# Swapping residues in a minibinder against a bacterial fasciclin-repeat protein

The target is an uncharacterized bacterial surface protein containing fasciclin (FAS1) repeats.

Target sequence: MKKFVMGSVVAMTVALASFGASAKNIVEMAAEAGSFNTLIAAAKAAGLADALATSENLTVFAPTDEAFAKLPAGTVETLLKPENKDQLVAILSYHVVPRKLTSDMLPGRKIAVRTIKPTKDRTLSVKKSHGRVSVDNASVVKADIMASNGVIHVIDEVVLPSK

Starting binder sequence: DLYEELKKKMRKLFKEKYPDIDISDELFDEFFEWFVENYKGDDSIDDYLISLLKESDAYLEFMPDLLEVYLESQQ

Backbone model:
Amino acid sequence: MKKFVMGSVVAMTVALASFGASAKNIVEMAAEAGSFNTLIAAAKAAGLADALATSENLTVFAPTDEAFAKLPAGTVETLLKPENKDQLVAILSYHVVPRKLTSDMLPGRKIAVRTIKPTKDRTLSVKKSHGRVSVDNASVVKADIMASNGVIHVIDEVVLPSK
Amino acid sequence: DLYEELKKKMRKLFKEKYPDIDISDELFDEFFEWFVENYKGDDSIDDYLISLLKESDAYLEFMPDLLEVYLESQQ
């Protein structure tokens, strides 16, 4: 019954299912989506872009360009000035968690999640309720976008540390 | 009672999962009591403890982060 063992079709299927596209890092995926231009520009100005592209096991709560547009007029322009770099780093690093955090890891009640923000008030309040995830005051509108070096969760507002 | 049993269980699991975090039994118990009080929200204590029991592995994943919040609150 050697023909029966020809279930090596499964092995061929796995080889044929070898993915046609290379997995992209967080920065590459955000750039291809086209909705995160402000985030990418800010990450470059903060000096965080290389870390986001190369560090392993990151989670980024990524505000859309529309989310940035909800900030008071002129805020993004002000933060991008070289003299405000420390404030820009604090805000952007508050969106980055130094572990791979998928939505199914979250319990059904509020928890705290530490970010890479260098100073205190670095902890996001994260809540999952009825399958919806919120992060501080922001809603996750698309969760669990898997990149080669981590996870992206798309949020509808910029989250600001309280200090 | 359920509260004391869950606290002992979570202390044991925390120390097993995070052996590099040096925490006394007494400090863990103070942290756990603070955590329950500050994170149960409008739930009754019994309903909250049942949620911890049902999802203990998920909560355990975030206990180091919660401990950081606790320790900063004591400064």

Every structure and binding outcome here is a computed prediction, not a measurement.

## D43E and S51E

What do glutamates at binder positions 43, in a loop, and 51, in helix 3, achieve?

Result: Predicted binding is reduced, so the starting design remains the incumbent, the best so far. E43 keeps the aspartate's salt bridge to target R109, and E51 rests against that arginine as the serine does. These unchanged contacts do not explain the decline.

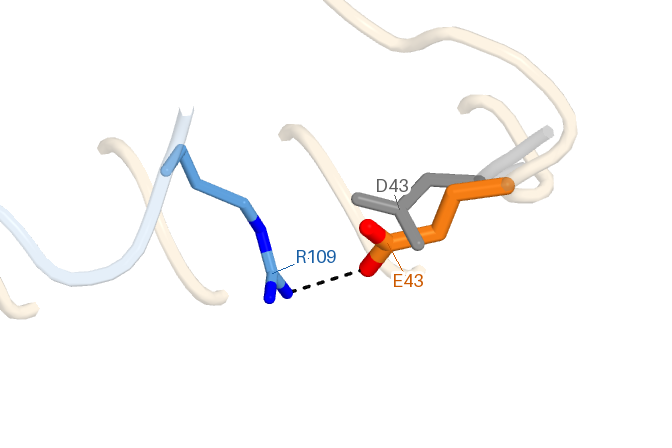
D43E beside target R109, with the old side chain gray, the new one orange and the target blue. In every panel, a dashed line is a polar contact in that particular model; the text counts only contacts that most of the models share.

## L66T

How does a smaller, more polar side chain fare at position 66 in helix 3?

Result: The modelled interface improves, and L66T is carried forward. Leucine touches target I111 and A112, while threonine reaches only A112. Binder Y59 gains a hydrogen bond to the target's R109 backbone, and binder D65 loses its salt bridge to target R99. The smaller residue may let the helix settle differently.

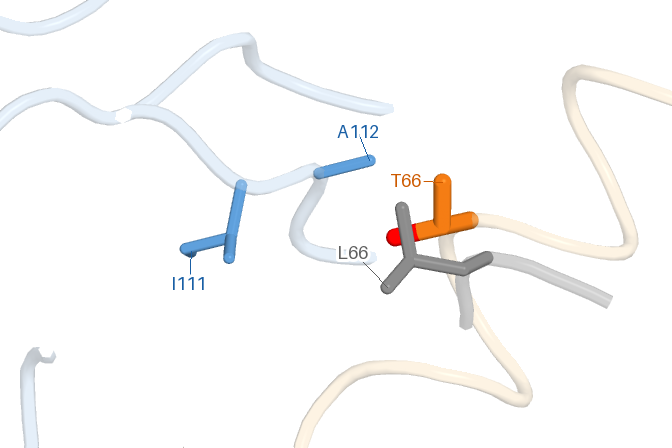
L66T with target I111 and A112.

## D47Y, Y48A, Y59E and Q75Y

What follows from three swaps in helix 3 and one at the binder's tail?

Result: This mutant is a far poorer predicted binder and cannot be placed reliably on the target. In the incumbent, D47 and Q75 only graze the target, but Y48 lies against target R109, and Y59 against P107, R109 and I111. Losing those aromatic rings is a plausible cause, though no swap is isolated.

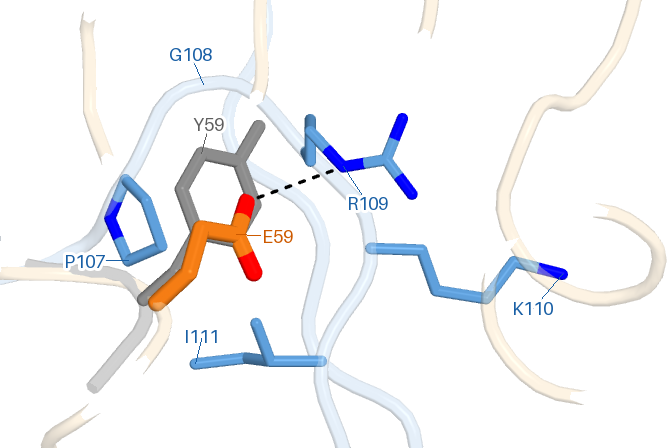
Y59E with target residues P107 through I111.

## Y59W and F62L

How does helix 3 respond to a larger ring at 59 and a leucine at 62?

Result: The predicted effect is strongly negative, and no dependable binding pose emerges. The incumbent's F62 nestles among target R99, L101, L106, P107, I111 and V113, sharing P107 and I111 with Y59. Leucine may underfill this largely hydrophobic patch, tryptophan may crowd it, or both.

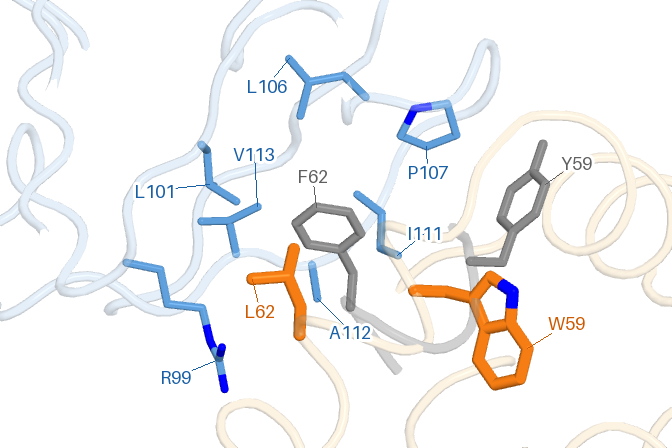
Y59W and F62L with target residues including L101, P107, I111 and V113.

## L6K, K40A, E55D and T66D

What if swaps in helix 1 and a loop accompany two new aspartates in helix 3?

Result: Predicted binding is greatly reduced, leaving the mutant's placement uncertain. Binder L6 and K40 have no lasting target contacts to lose. E55, however, leans on target P107 and hydrogen-bonds to the G108 backbone, which a shorter aspartate might not reach. T66D also puts a charge where threonine meets the target's nonpolar A112. Any of these swaps could contribute.

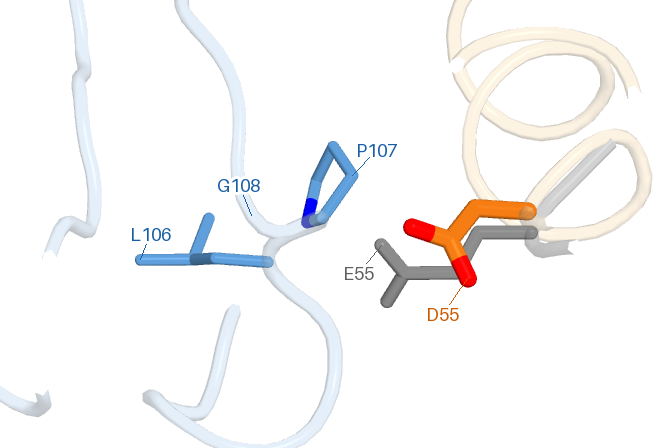
E55D with target L106, P107 and G108.

## Y59F and E61L

What happens when two helix 3 positions become more hydrophobic?

Result: Predicted binding is improved, and both swaps join L66T in the incumbent. Lacking a hydroxyl, F59 gives up the hydrogen bond to target R109 but still lies against P107, R109 and I111. L61 trades a salt bridge to target R99 for packing against R99 and M105, keeping its backbone hydrogen bond. Binder D65 regains its salt bridge to R99. The added nonpolar contact may help, although neither swap is tested alone.

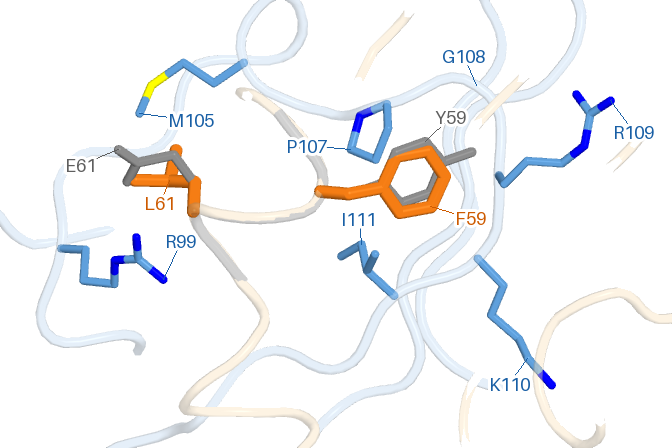
Y59F and E61L with target residues including R99, M105, P107, R109 and I111.

## D65Y

What does a tyrosine do in place of aspartate 65 in helix 3?

Result: The modelled interface deteriorates sharply, with no trustworthy pose. D65 forms salt bridges with target R99 and R114, touches V113 and hydrogen-bonds to the R114 backbone. A bulky, neutral ring probably cannot stand in for a compact acid between these arginines.

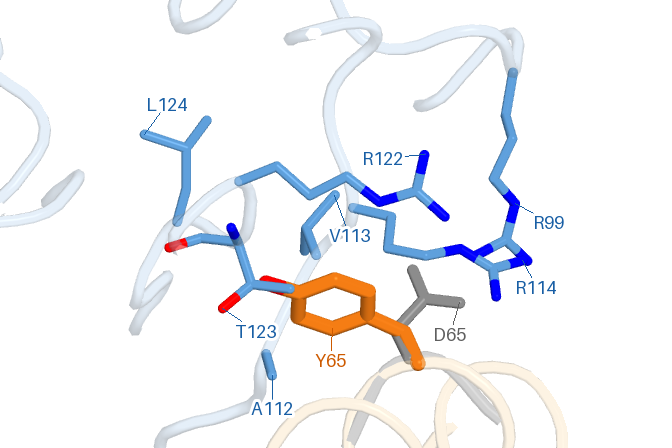
D65Y, laid onto the incumbent's pose, with target residues including R99, V113 and R114.

## Y18N and A58L

How does a loop asparagine combine with a leucine in helix 3?

Result: Predicted binding is essentially unchanged, and the incumbent stays. Neither residue at binder position 18 engages the target steadily. L58 keeps alanine's contact with target P107 and adds M105, while binder L61 stops packing against target R99. The gain and loss may offset each other.

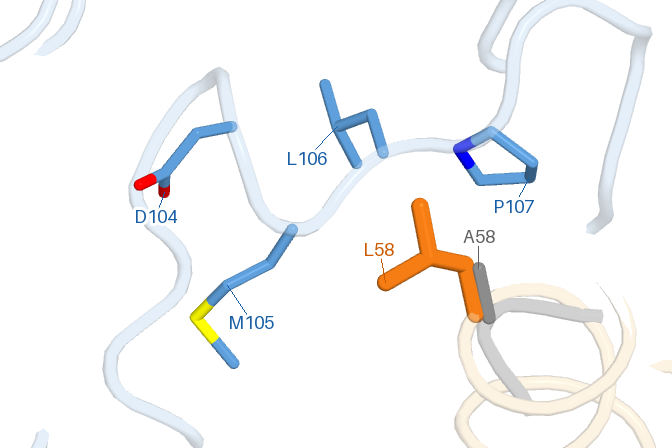
A58L with target D104, M105, L106 and P107.

## L6V and A58L

What if A58L comes with a valine in helix 1 instead?

Result: The predicted effect is strongly negative. The contacts shift just as in the previous mutant, so they do not explain the difference. Suspicion falls on L6V, which has no steady target contact but might disturb the binder's own fold, since valine is smaller and less suited to helices.

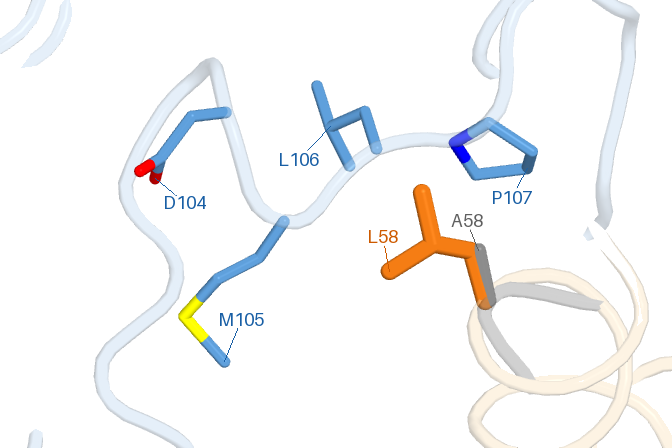
A58L beside target residues D104 through P107.

## D47E

What comes of lengthening the acid at position 47 in helix 3?

Result: The predicted effect is about neutral, and the swap is not kept. Aspartate and glutamate both merely brush target R109, so the extra reach seems to add little.

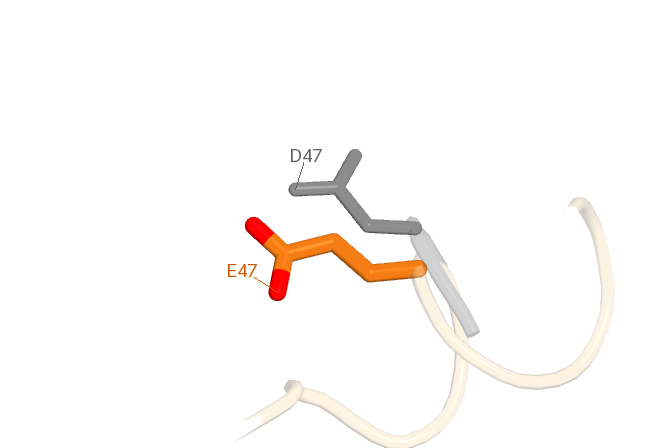
D47E, with no target residue near enough to be drawn.

## L27E and A58L

How does A58L fare alongside a glutamate in helix 2?

Result: Predicted binding is roughly unchanged, so neither swap is adopted. Position 27 makes no steady target contact before or after. L58 again adds target M105, while binder L61 loses its packing against target R99 and binder E68 its salt bridge to target R114.

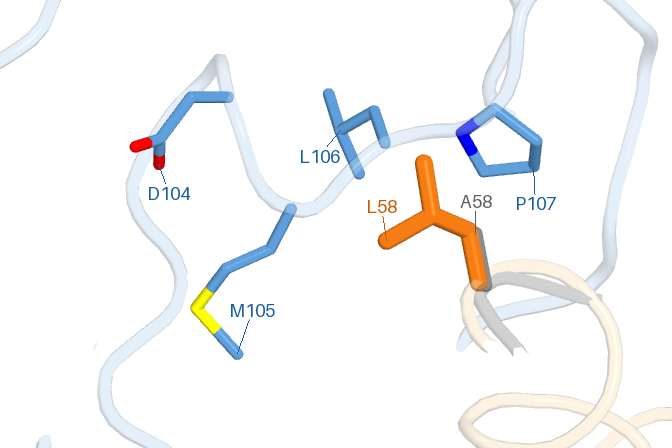
A58L with target residues including M105 and P107.

## F62D, D65H, T66K and E72R

What happens when the charges along helix 3 are rearranged?

Result: The mutant is a much poorer predicted binder, with no reliable placement. F62D puts a charge where a ring covers the target's hydrophobic patch, and D65H removes the acid paired with target R99 and R114. T66 and E72 only skim target A112 and K120, but making them positive could repel this basic surface. The individual effects cannot be separated.

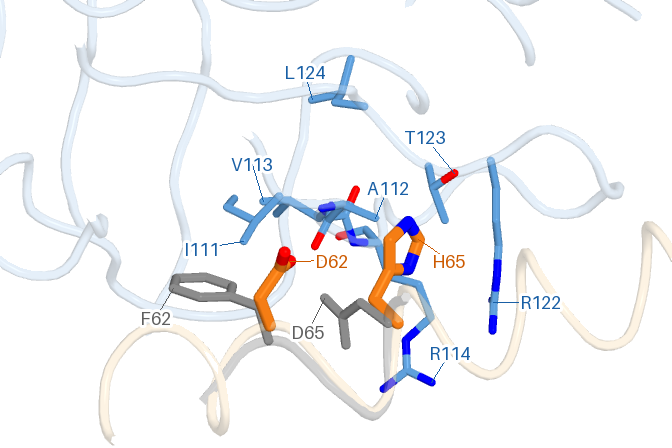
F62D and D65H, laid onto the incumbent's pose, with target residues including I111, V113 and R114.

## Y48Q, F59M, T66W and E72W

What if helix 3 carries aromatic rings at 66 and 72 instead of 48 and 59?

Result: Predicted binding falls steeply, and the pose becomes uncertain. The incumbent's Y48 and F59 both lie against target R109, with F59 also meeting P107 and I111. Flexible replacements may fit less well there, and tryptophans at two positions that scarcely touch the target do not rescue the combination.

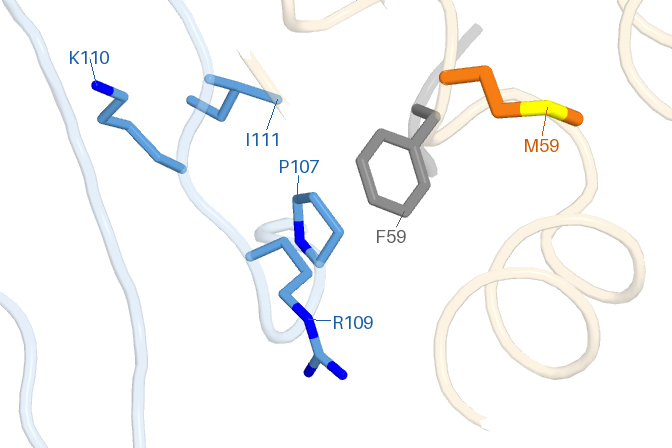
F59M, laid onto the incumbent's pose, with target P107, R109, K110 and I111.

## Y48E

How does an acid compare with tyrosine at position 48 in helix 3?

Result: The modelled interface deteriorates greatly. E48 forms a salt bridge with target R109, and binder P64 gains a backbone hydrogen bond to target R114, but the ring's packing against R109 is gone. Arginine offers a flat face as well as a charge, and covering it appears to be worth more here than an ion pair.

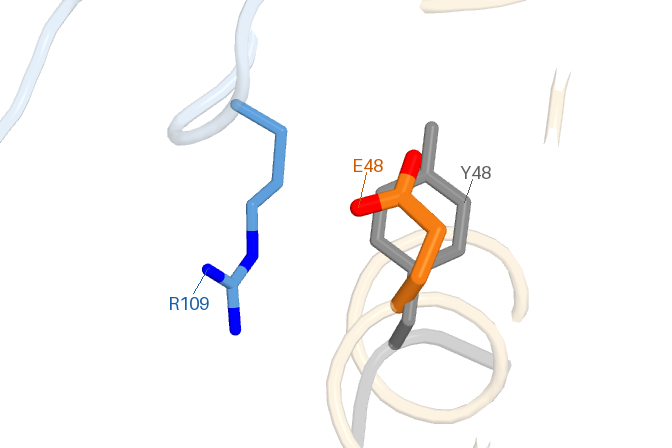
Y48E with target R109.

## F35K, I45T, S51A and A58L

What do a lysine in helix 2 and three swaps in helix 3 produce together?

Result: This mutant is a better predicted binder, and all four swaps enter the incumbent. Positions 35 and 45 have no steady target contact, and A51 touches target R109 as serine does. L58 adds target M105, binder D65 adds target A112, and binder L61 loses its packing against target R99. Since A58L brings no gain in its other combinations, the credit belongs to the set.

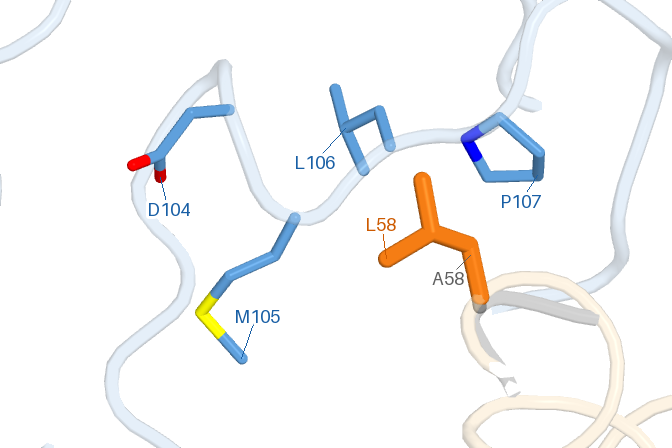
A58L next to target D104, M105, L106 and P107.

## P64A

What is the effect of replacing the proline in helix 3 with alanine?

Result: Predicted binding is greatly reduced, and no convincing pose is found. P64 has only glancing contact with target R114, too little to explain this. Although alanine usually suits helices, proline may set a bend that positions binder F62 and D65.

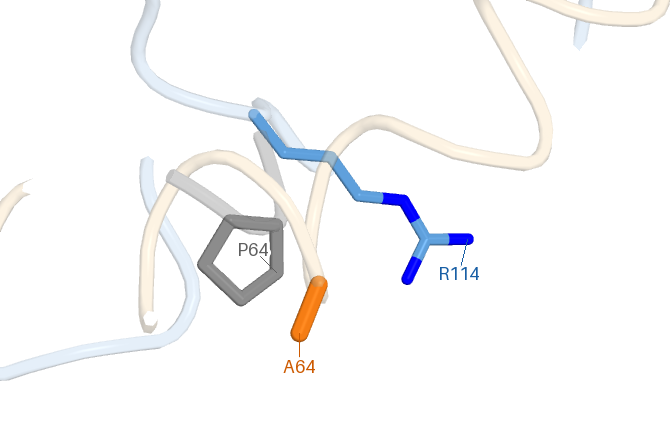
P64A with target R114.

## Y48F, E55R, E68D and E72R

How do two conservative swaps and two charge reversals in helix 3 play out?

Result: The predicted effect is strongly negative, with no settled pose. Y48F keeps the ring that meets target R109, but E55R replaces the hydrogen-bond partner of target G108, and E68D shortens the acid bridging target R114 and R122. E72R might relieve repulsion from target D121, yet added arginines probably suit this basic site poorly overall. No single swap can be blamed.

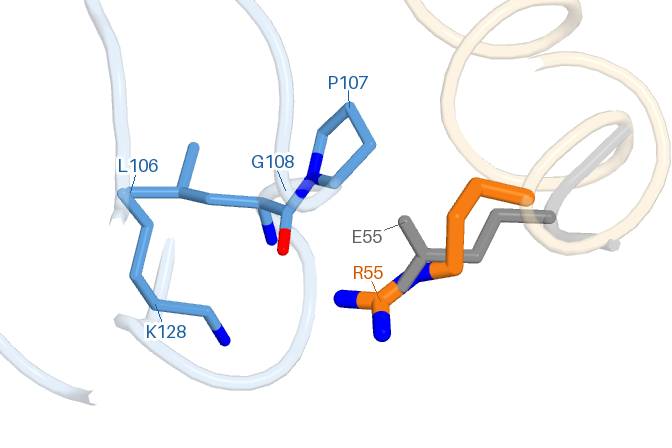
E55R, laid onto the incumbent's pose, with target L106, P107, G108 and K128.

## The overall design and what the target wants

The best design carries F35K, I45T, S51A, A58L, Y59F, E61L and L66T. It is a far better predicted binder than the start, with a confidently modelled interface.

Final sequence: DLYEELKKKMRKLFKEKYPDIDISDELFDEFFEWKVENYKGDDSTDDYLIALLKESDLFLLFMPDTLEVYLESQQ

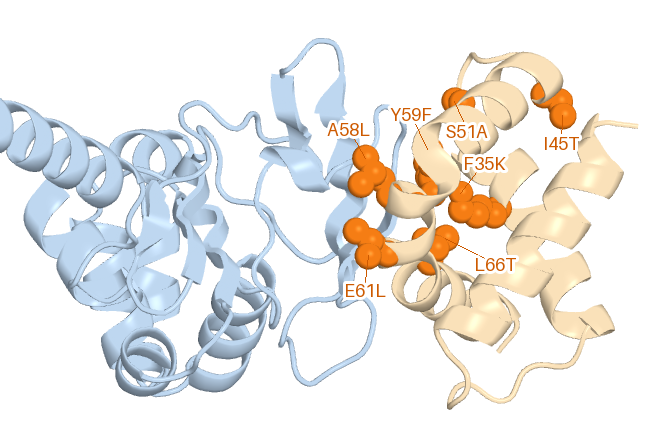
The final complex, with the target pale blue, the binder pale orange and side chains that differ from the start as orange spheres.

The predictions favor a helix that covers the target's hydrophobic patch and offers acids to the surrounding arginines. Binder F59 and F62 lay rings over target P107 and I111, with L58 reaching M105 and Y39, from helix 2, meeting K110 and I111. At binder position 48, tyrosine against target R109 is preferred to glutamate.

Among the acids, binder D65 pairs with target R99 and R114, E68 with R114 and R122, and D43 with R109, while E55 hydrogen-bonds to the G108 backbone. Threonine is favored over leucine at 66, and leucine at 61 does well alongside F59.

The predictions disfavor stripping the interface's aromatic rings, putting a bulky neutral residue at 65 and, less certainly, adding positive charge to helix 3. They also favor keeping binder P64 and probably L6, despite their having little or no contact with the target.